# Reading a minibinder interface with phage baseplate assembly protein V

The starting design is a 75-residue minibinder that lays two helices against strands and loops of its target, phage baseplate assembly protein V from Campylobacter.

Target sequence: MQFIGSICESSEDKSLVRVDYLGTKTKMIPYVQFANSFKRSFSPPRIGEQVIVHQLRDNGLKYAIGAIFNTKCKEPLGVSQTKEITEYEDGTIISYDTSNSTLEIKSPKLINLACDNLTIKGNIKIIGNITQQGSIKISGEITDSRGNLTTHSHRDTDGGTSLPR

Starting binder: SSEIVRFMREMVEQMEEAILEAFRAGTLSRAALDDMYADVADQLEQAIENHPGIPELRELRDRAYRFYQRILARL

In silico complex, binder last:
Amino acid sequence: MQFIGSICESSEDKSLVRVDYLGTKTKMIPYVQFANSFKRSFSPPRIGEQVIVHQLRDNGLKYAIGAIFNTKCKEPLGVSQTKEITEYEDGTIISYDTSNSTLEIKSPKLINLACDNLTIKGNIKIIGNITQQGSIKISGEITDSRGNLTTHSHRDTDGGTSLPR
Amino acid sequence: SSEIVRFMREMVEQMEEAILEAFRAGTLSRAALDDMYADVADQLEQAIENHPGIPELRELRDRAYRFYQRILARL
């Protein structure tokens, strides 16, 4: 059998919930998430969210599936037929919009990237500071508030040799 | 009202079917019987508490208890 109920209790560290339906409460039952050896995902279930409870015929085991968007738990702003969006409670957004081929990652405080090799092909705009450990190799010009750094020690214009300045 | 009664009746019926199937197959343990009954009985008591004045819920509680006792006596 199946019914739609509301989460009234969640586990601190397990994917388990208690579901209320018509003033009756289940025991703590599994909250279904993506959980296999290839990929494991955990999104914390919240009190008041609507879930589908399925009770297996053969052994009476119950599972909670959801949550379901409703008038109290609405879709993220900007949902559309061309946009996949994940919104976190702090306002962090990860989205992809196929109408303009835009990947968006917004985090209010921190993004950490850790890998052996990072390759970026395209133009990069940075607003803020850069702290770097190790070497930098640049094949083009470098300009700062005092002028063009690459022209202080060599010529990069029309042919021929010139004296360093 | 009638929705809580339909809900609890279905839950009792599903418990009875699951217990009978395991009993006929020879796979029903005392622990499994007690667990399945206790789950339904607890929800029935909550339903009775929160929906006072619905005699059908008490009838379902009595039905579930009699069923449990019959199976227990044959284990």

On binder helix 1, Glu3 and Ile4 rest against target Leu22, while Phe7, Glu10, Met11 and Gln14 gather around target Met1. Helix 2 follows the target loop from Gly23 to Lys27, and its Asp39 forms a salt bridge with target Lys62.

All structures and outcomes here are predictions, with no measurements behind them. Each step alters the parent, the best design so far, and substitutions always refer to the binder.

## Step 1: Q14W

Problem: Binder Gln14 lies against target Met1 and hydrogen-bonds to its backbone. Should Q14W be considered a downgrade from the parent?

Solution: Yes, a predicted downgrade. No reliable bound arrangement emerges, perhaps because tryptophan is too bulky here.

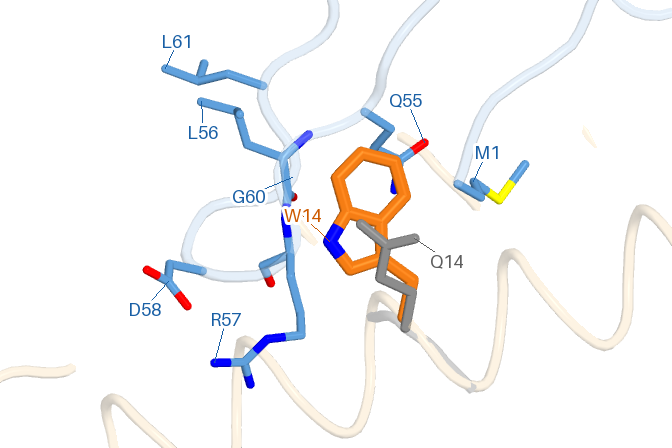
Q14W is overlaid on the parent's pose, with the old side chain gray, the new one orange and target residues, including Met1, Gln55 and Arg57, blue. Here and below, any dashes link polar atoms that lie close in one sampled model; the discussion ignores those that don't recur across predictions.

## Step 2: Q14I and Q43M

Problem: Binder Gln14 contacts target Met1, and binder Gln43 lies along target Thr24 and Lys25. Do Q14I and Q43M disrupt association with the target?

Solution: No, predicted association improves, and this variant becomes the parent. Binder Ile14 touches target Met1, Gln55 and Arg57, while binder Met43 adds target Thr26. Broader nonpolar packing may outweigh the lost polar contacts, including binder Glu21's salt bridge to target Arg57, though neither substitution can be credited alone.

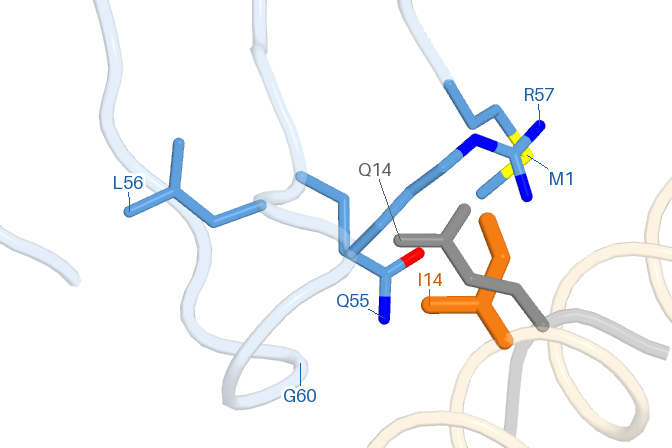
Q14I is shown beside target Met1, Gln55 and Arg57.

## Step 3: I4W and A18W

Problem: On helix 1, Ile4 touches target Leu22, and binder Ala18 now meets target Asn59. Do I4W and A18W weaken or strengthen association?

Solution: They greatly weaken predicted association, leaving no dependable pose. Either large ring could prevent the helix from seating.

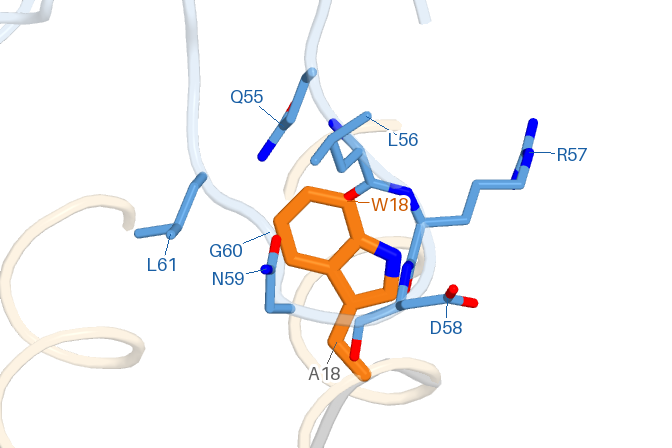
A18W is overlaid on the parent's pose near target Arg57, Asp58 and Asn59.

## Step 4: I14T and D39Q

Problem: Binder Ile14 sits among target Met1, Gln55 and Arg57, while binder Asp39 touches target Lys27 and pairs with Lys62. Is I14T with D39Q a downgrade?

Solution: Yes, a large computed downgrade, with the binder's placement uncertain. Reduced nonpolar surface, the missing charge, or both could be responsible.

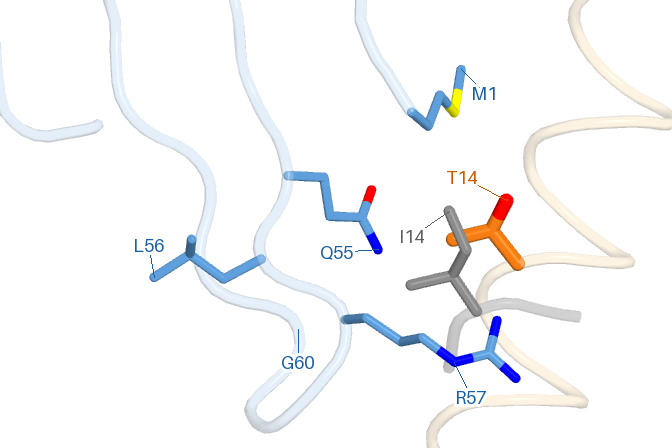
I14T appears with target Met1, Gln55 and Arg57.

## Step 5: I14L

Problem: I14L exchanges the isoleucine facing target Met1, Gln55 and Arg57 for its isomer. Does this disrupt association?

Solution: Yes, modelled association is severely disrupted, and no convincing complex forms. Leucine is similarly hydrophobic, so shape probably matters: isoleucine branches nearer the backbone.

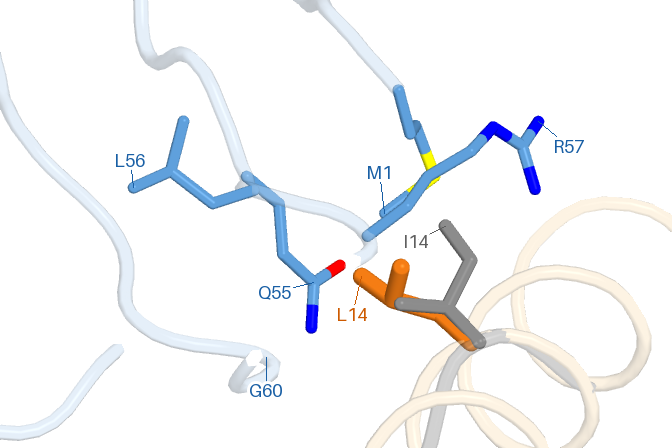
I14L is laid onto the parent's pose beside target Met1, Gln55 and Arg57.

## Step 6: Q46E

Problem: Binder Gln46 rests on target Thr24 and Lys25, hydrogen-bonding to the latter's backbone. Does Q46E weaken or strengthen association?

Solution: It is predicted to weaken it sharply, with no trustworthy pose. Sheltering a charged carboxylate from water against this loop may be costly.

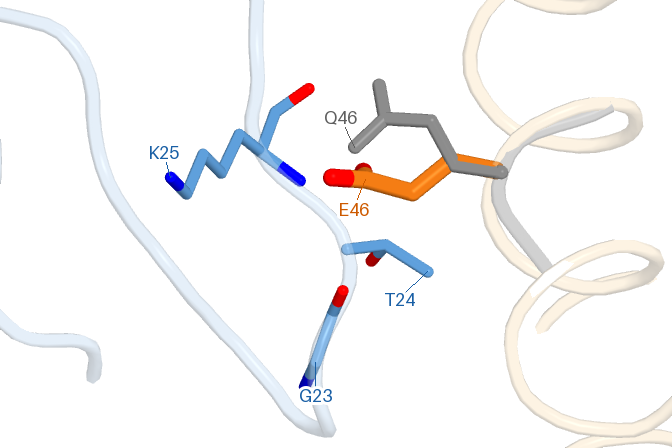
Q46E is overlaid on the parent's pose by target Gly23, Thr24 and Lys25.

## Step 7: F7H and Q46M

Problem: Binder Phe7 contacts target Met1, Phe3 and Tyr21, while binder Gln46 meets target Thr24 and Lys25. Should F7H with Q46M count as a downgrade?

Solution: Yes, a steep predicted one, without a settled placement. Histidine may be too polar for that hydrophobic patch, but methionine's share is unknown.

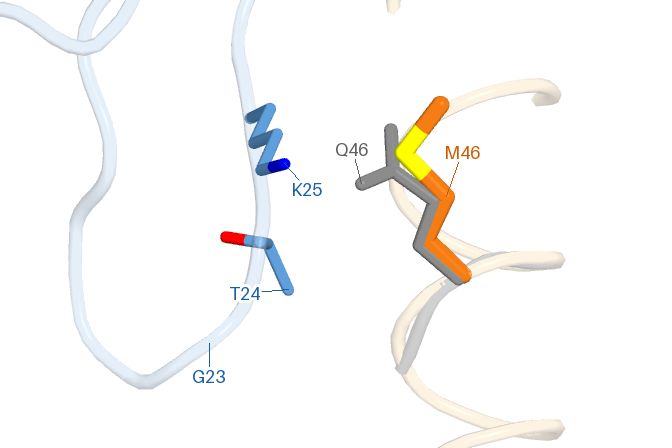
Q46M is laid onto the parent's pose near target Thr24 and Lys25.

## Step 8: E3H and A18G

Problem: Binder Glu3 and Ala18 touch target Leu22 and Asn59, respectively. Do E3H and A18G disrupt association?

Solution: Yes, computed association suffers badly, and the pose is unresolved. Glycine may destabilize helix 1, although histidine could also contribute.

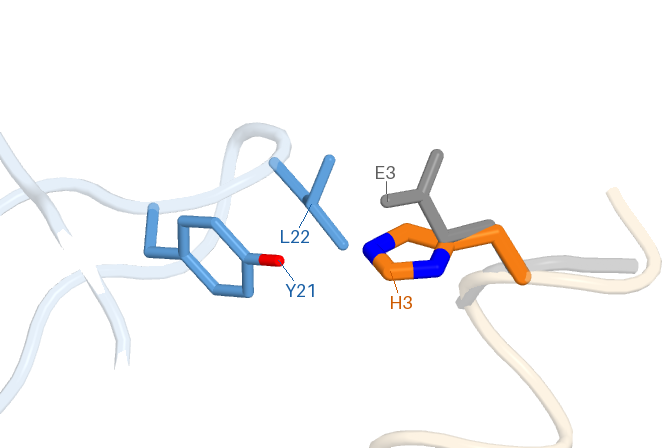
E3H is overlaid on the parent's pose beside target Tyr21 and Leu22.

## Step 9: M43I

Problem: Binder Met43 stretches along target Thr24, Lys25 and Thr26. Does M43I weaken or strengthen association?

Solution: It greatly weakens expected association, with no reliable complex. The shorter, branched isoleucine probably cannot follow the loop as flexible methionine does.

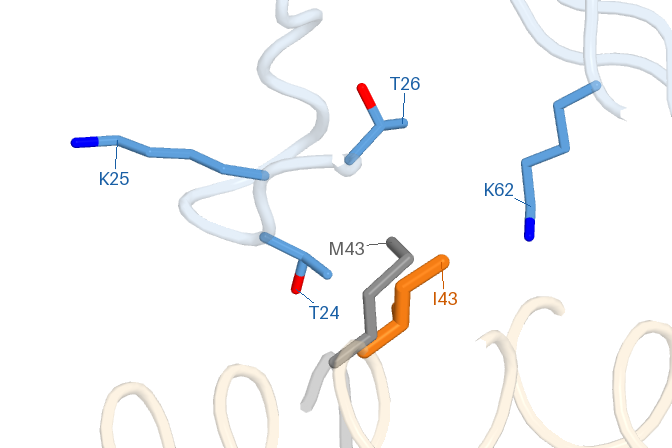
M43I appears with target Thr24, Lys25, Thr26 and Lys62.

## Step 10: D35F

Problem: Asp35 on helix 2 forms a salt bridge with target Lys27. Is D35F a downgrade?

Solution: No, the prediction is essentially a lateral move, and the parent stays. Binder Phe35 reaches target Leu61, while binder Asp42 takes over the salt bridge, which may offset the loss.

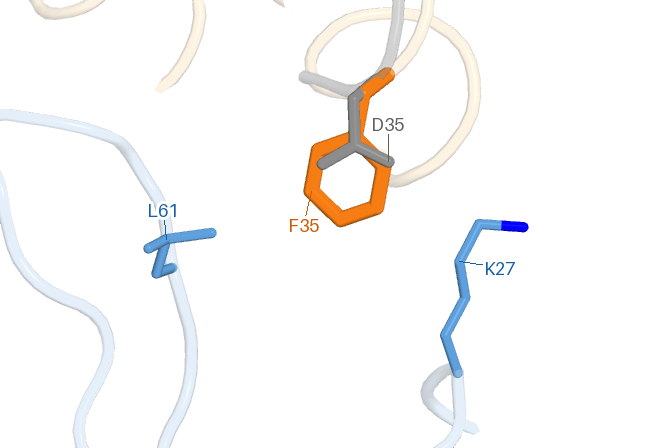
D35F is shown with target Lys27 and Leu61.

## Step 11: M15G and M43E

Problem: Binder Met15 has no consistent target contact, whereas binder Met43 lines target Thr24 through Thr26. Do M15G and M43E disrupt association?

Solution: Yes, predicted association falls steeply, leaving the pose uncertain. Glycine could loosen the helix, and glutamate could put charge where nonpolar packing is preferred.

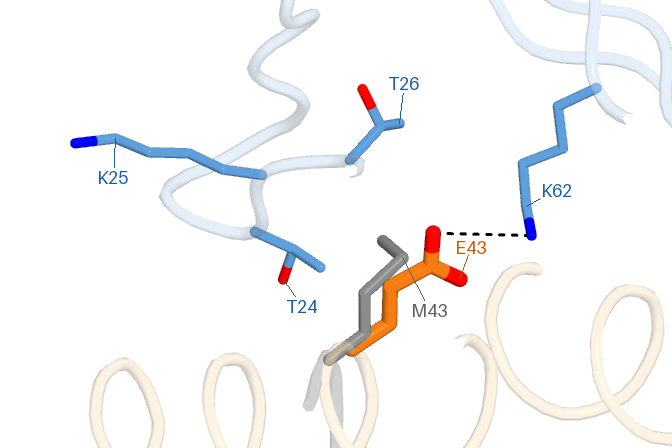
M43E appears beside target Thr24, Lys25, Thr26 and Lys62.

## Step 12: E10K

Problem: Binder Glu10 touches target Met1 and forms a salt bridge with target Arg57. Does E10K weaken or strengthen association?

Solution: It weakens modelled association drastically, and no credible pose remains. The charge reversal probably turns attraction to the arginine into repulsion.

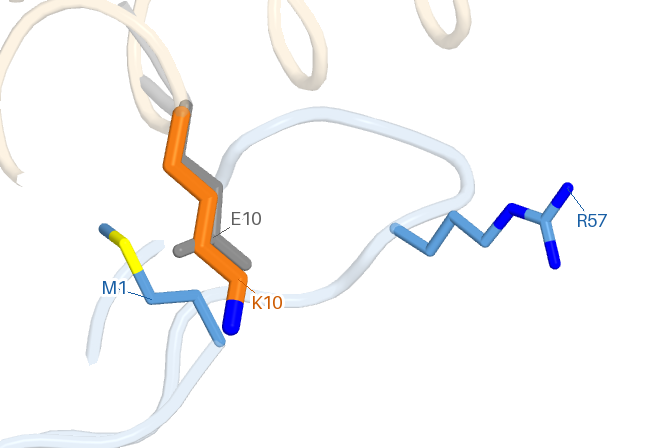
E10K is shown with target Met1 and Arg57.

## Step 13: A47M

Problem: Ala47 on helix 2 only grazes target Thr24. Should A47M be considered a downgrade?

Solution: Yes, a major predicted downgrade, without a dependable placement. Light contact need not mean spare room, and methionine may push the helix off the loop.

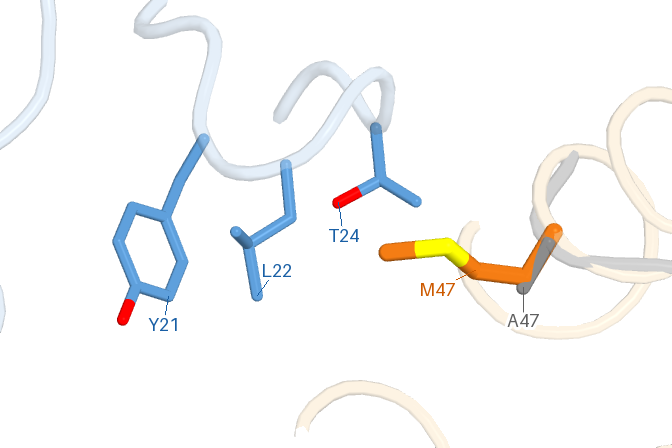
A47M is overlaid on the parent's pose near target Tyr21, Leu22 and Thr24.

## Step 14: A18S and Q46V

Problem: Binder Ala18 meets target Asn59, while binder Gln46 touches target Thr24 and bonds to the Lys25 backbone. Do A18S and Q46V disrupt association?

Solution: No, computed association is promoted, and both enter the parent. Binder Ser18 keeps the asparagine contact and hydrogen-bonds to target Arg57's backbone. Target Thr24 meets binder Val46 and Phe7 and gains a backbone hydrogen bond with binder Met43. A closer fit to the loop may help, but the substitutions' effects cannot be separated.

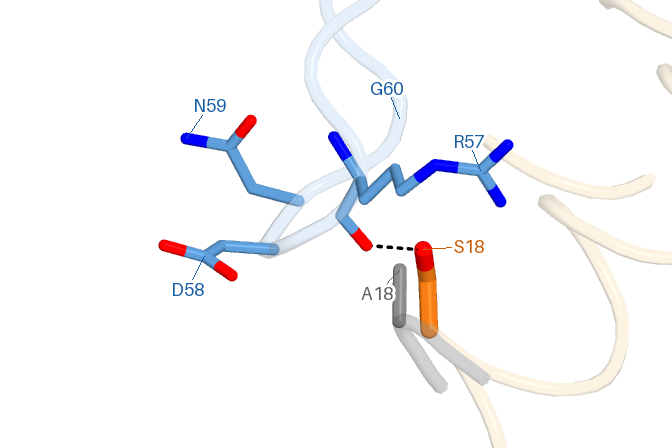
A18S appears beside target Arg57, Asp58 and Asn59.

## Step 15: F7V

Problem: Binder Phe7 now contacts target Met1, Phe3, Tyr21 and Thr24. Does F7V weaken or strengthen association?

Solution: It is predicted to do neither, so the parent stays. Valine retains only target Tyr21, but binder Met11 picks up target Phe3, possibly compensating for the missing ring.

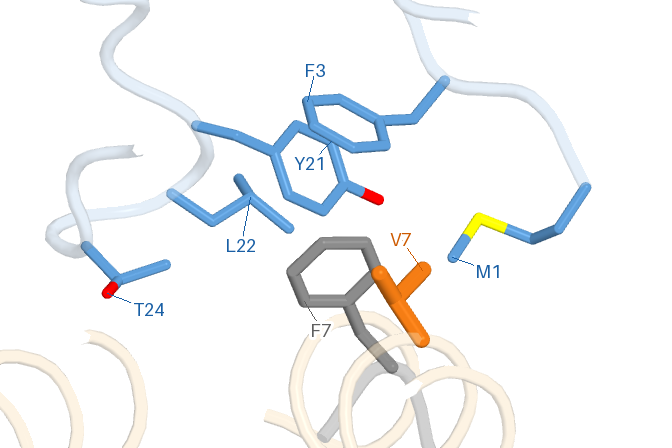
F7V is shown among target Met1, Phe3, Tyr21 and Thr24.

## Step 16: V46S

Problem: Binder Val46 sits against target Thr24. Is V46S a downgrade?

Solution: Yes, a large computed downgrade. Serine still touches the threonine, so the contacts alone do not explain it. Valine's methyl groups may provide nonpolar cover that serine lacks.

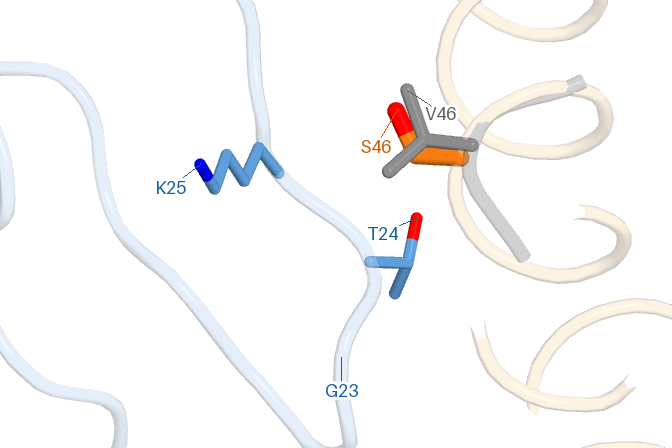
V46S appears with target Gly23, Thr24 and Lys25.

## Step 17: M11Q

Problem: Binder Met11 lies against target Met1, Gln55 and Lys62. Does M11Q disrupt association?

Solution: No, predicted association is promoted, making this the parent. Binder Gln11 hydrogen-bonds to target Gln55 and Lys62. Satisfying these polar groups probably outweighs losses elsewhere, including binder Ser18's bond to target Arg57.

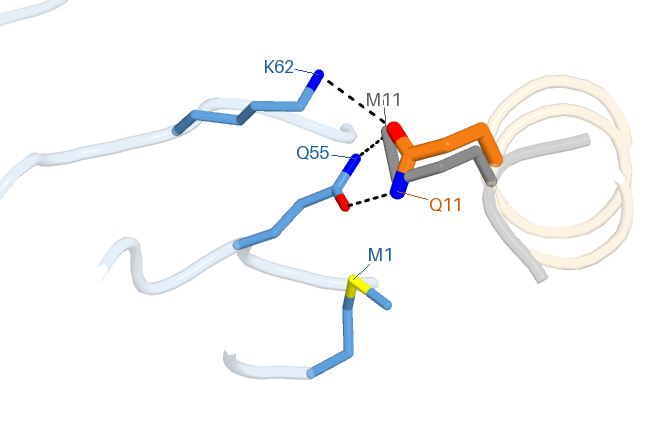
M11Q is shown with target Met1, Gln55 and Lys62.

## Step 18: M36N and M43Y

Problem: Binder Met36 touches target Asn59, while binder Met43 meets target Lys62 and shares a backbone hydrogen bond with target Thr24. Do M36N and M43Y weaken or strengthen association?

Solution: They weaken modelled association severely, leaving no clear pose. Asparagine may be too short and polar, tyrosine too bulky, or both.

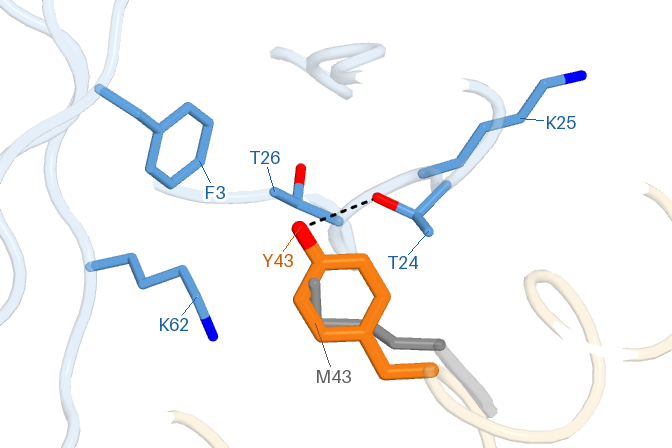
M43Y appears near target Phe3, Thr24 and Lys62.

## Step 19: E3Q and E10Q

Problem: Binder Glu3 just brushes target Leu22, while binder Glu10 touches target Met1 and pairs with Arg57. Is E3Q with E10Q a downgrade?

Solution: No, it is a predicted lateral move, and the parent is kept. Both glutamines preserve the packing, but the salt bridge disappears. Neutralizing position 10 thus seems tolerable where reversing its charge is not.

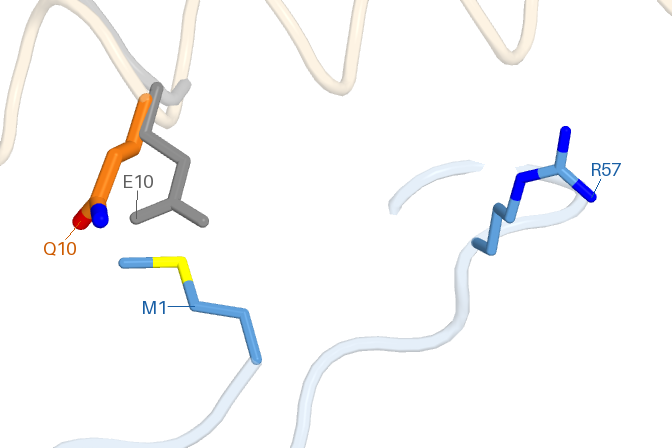
E10Q is shown beside target Met1 and Arg57.

## What this target wants from a binder

The best design combines M11Q, Q14I, A18S, Q43M and Q46V. It ranks far above the start in predicted binding, and its interface is modelled with confidence.

Final binder: SSEIVRFMREQVEIMEESILEAFRAGTLSRAALDDMYADVADMLEVAIENHPGIPELRELRDRAYRFYQRILARL

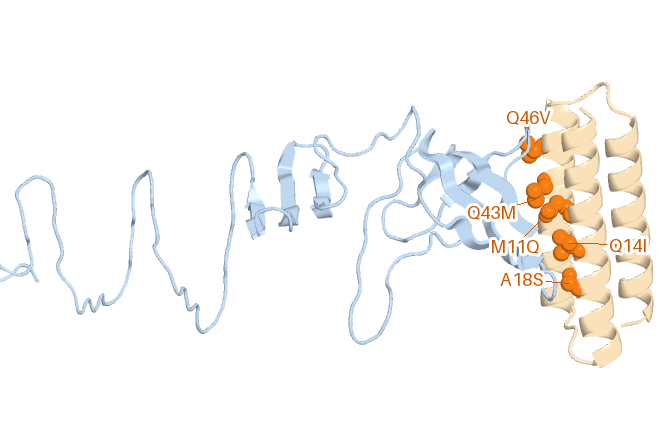
The final complex shows the target in pale blue, the binder in pale orange and side chains that differ from the start as orange spheres.

On helix 1, the predictions favor glutamine at 11 to hydrogen-bond with target Gln55 and Lys62, and isoleucine at 14 to fit against target Met1, Gln55 and Arg57. Position 18 suits a small residue such as serine beside target Asn59. Position 7 accepts phenylalanine or valine near target Tyr21, and position 10 accepts glutamate or glutamine.

On helix 2, they favor flexible methionine at 43, compact nonpolar valine at 46 and small alanine at 47, all near target Thr24. Binder Met36 and Asp39 are reasonable to retain, although neither is tested alone.

The predictions argue against positive charge at 10, leucine or tryptophan at 14, isoleucine at 43, glutamate or serine at 46, and bulk at 47. Glycine in helix 1 also looks risky, though only paired substitutions support that caution.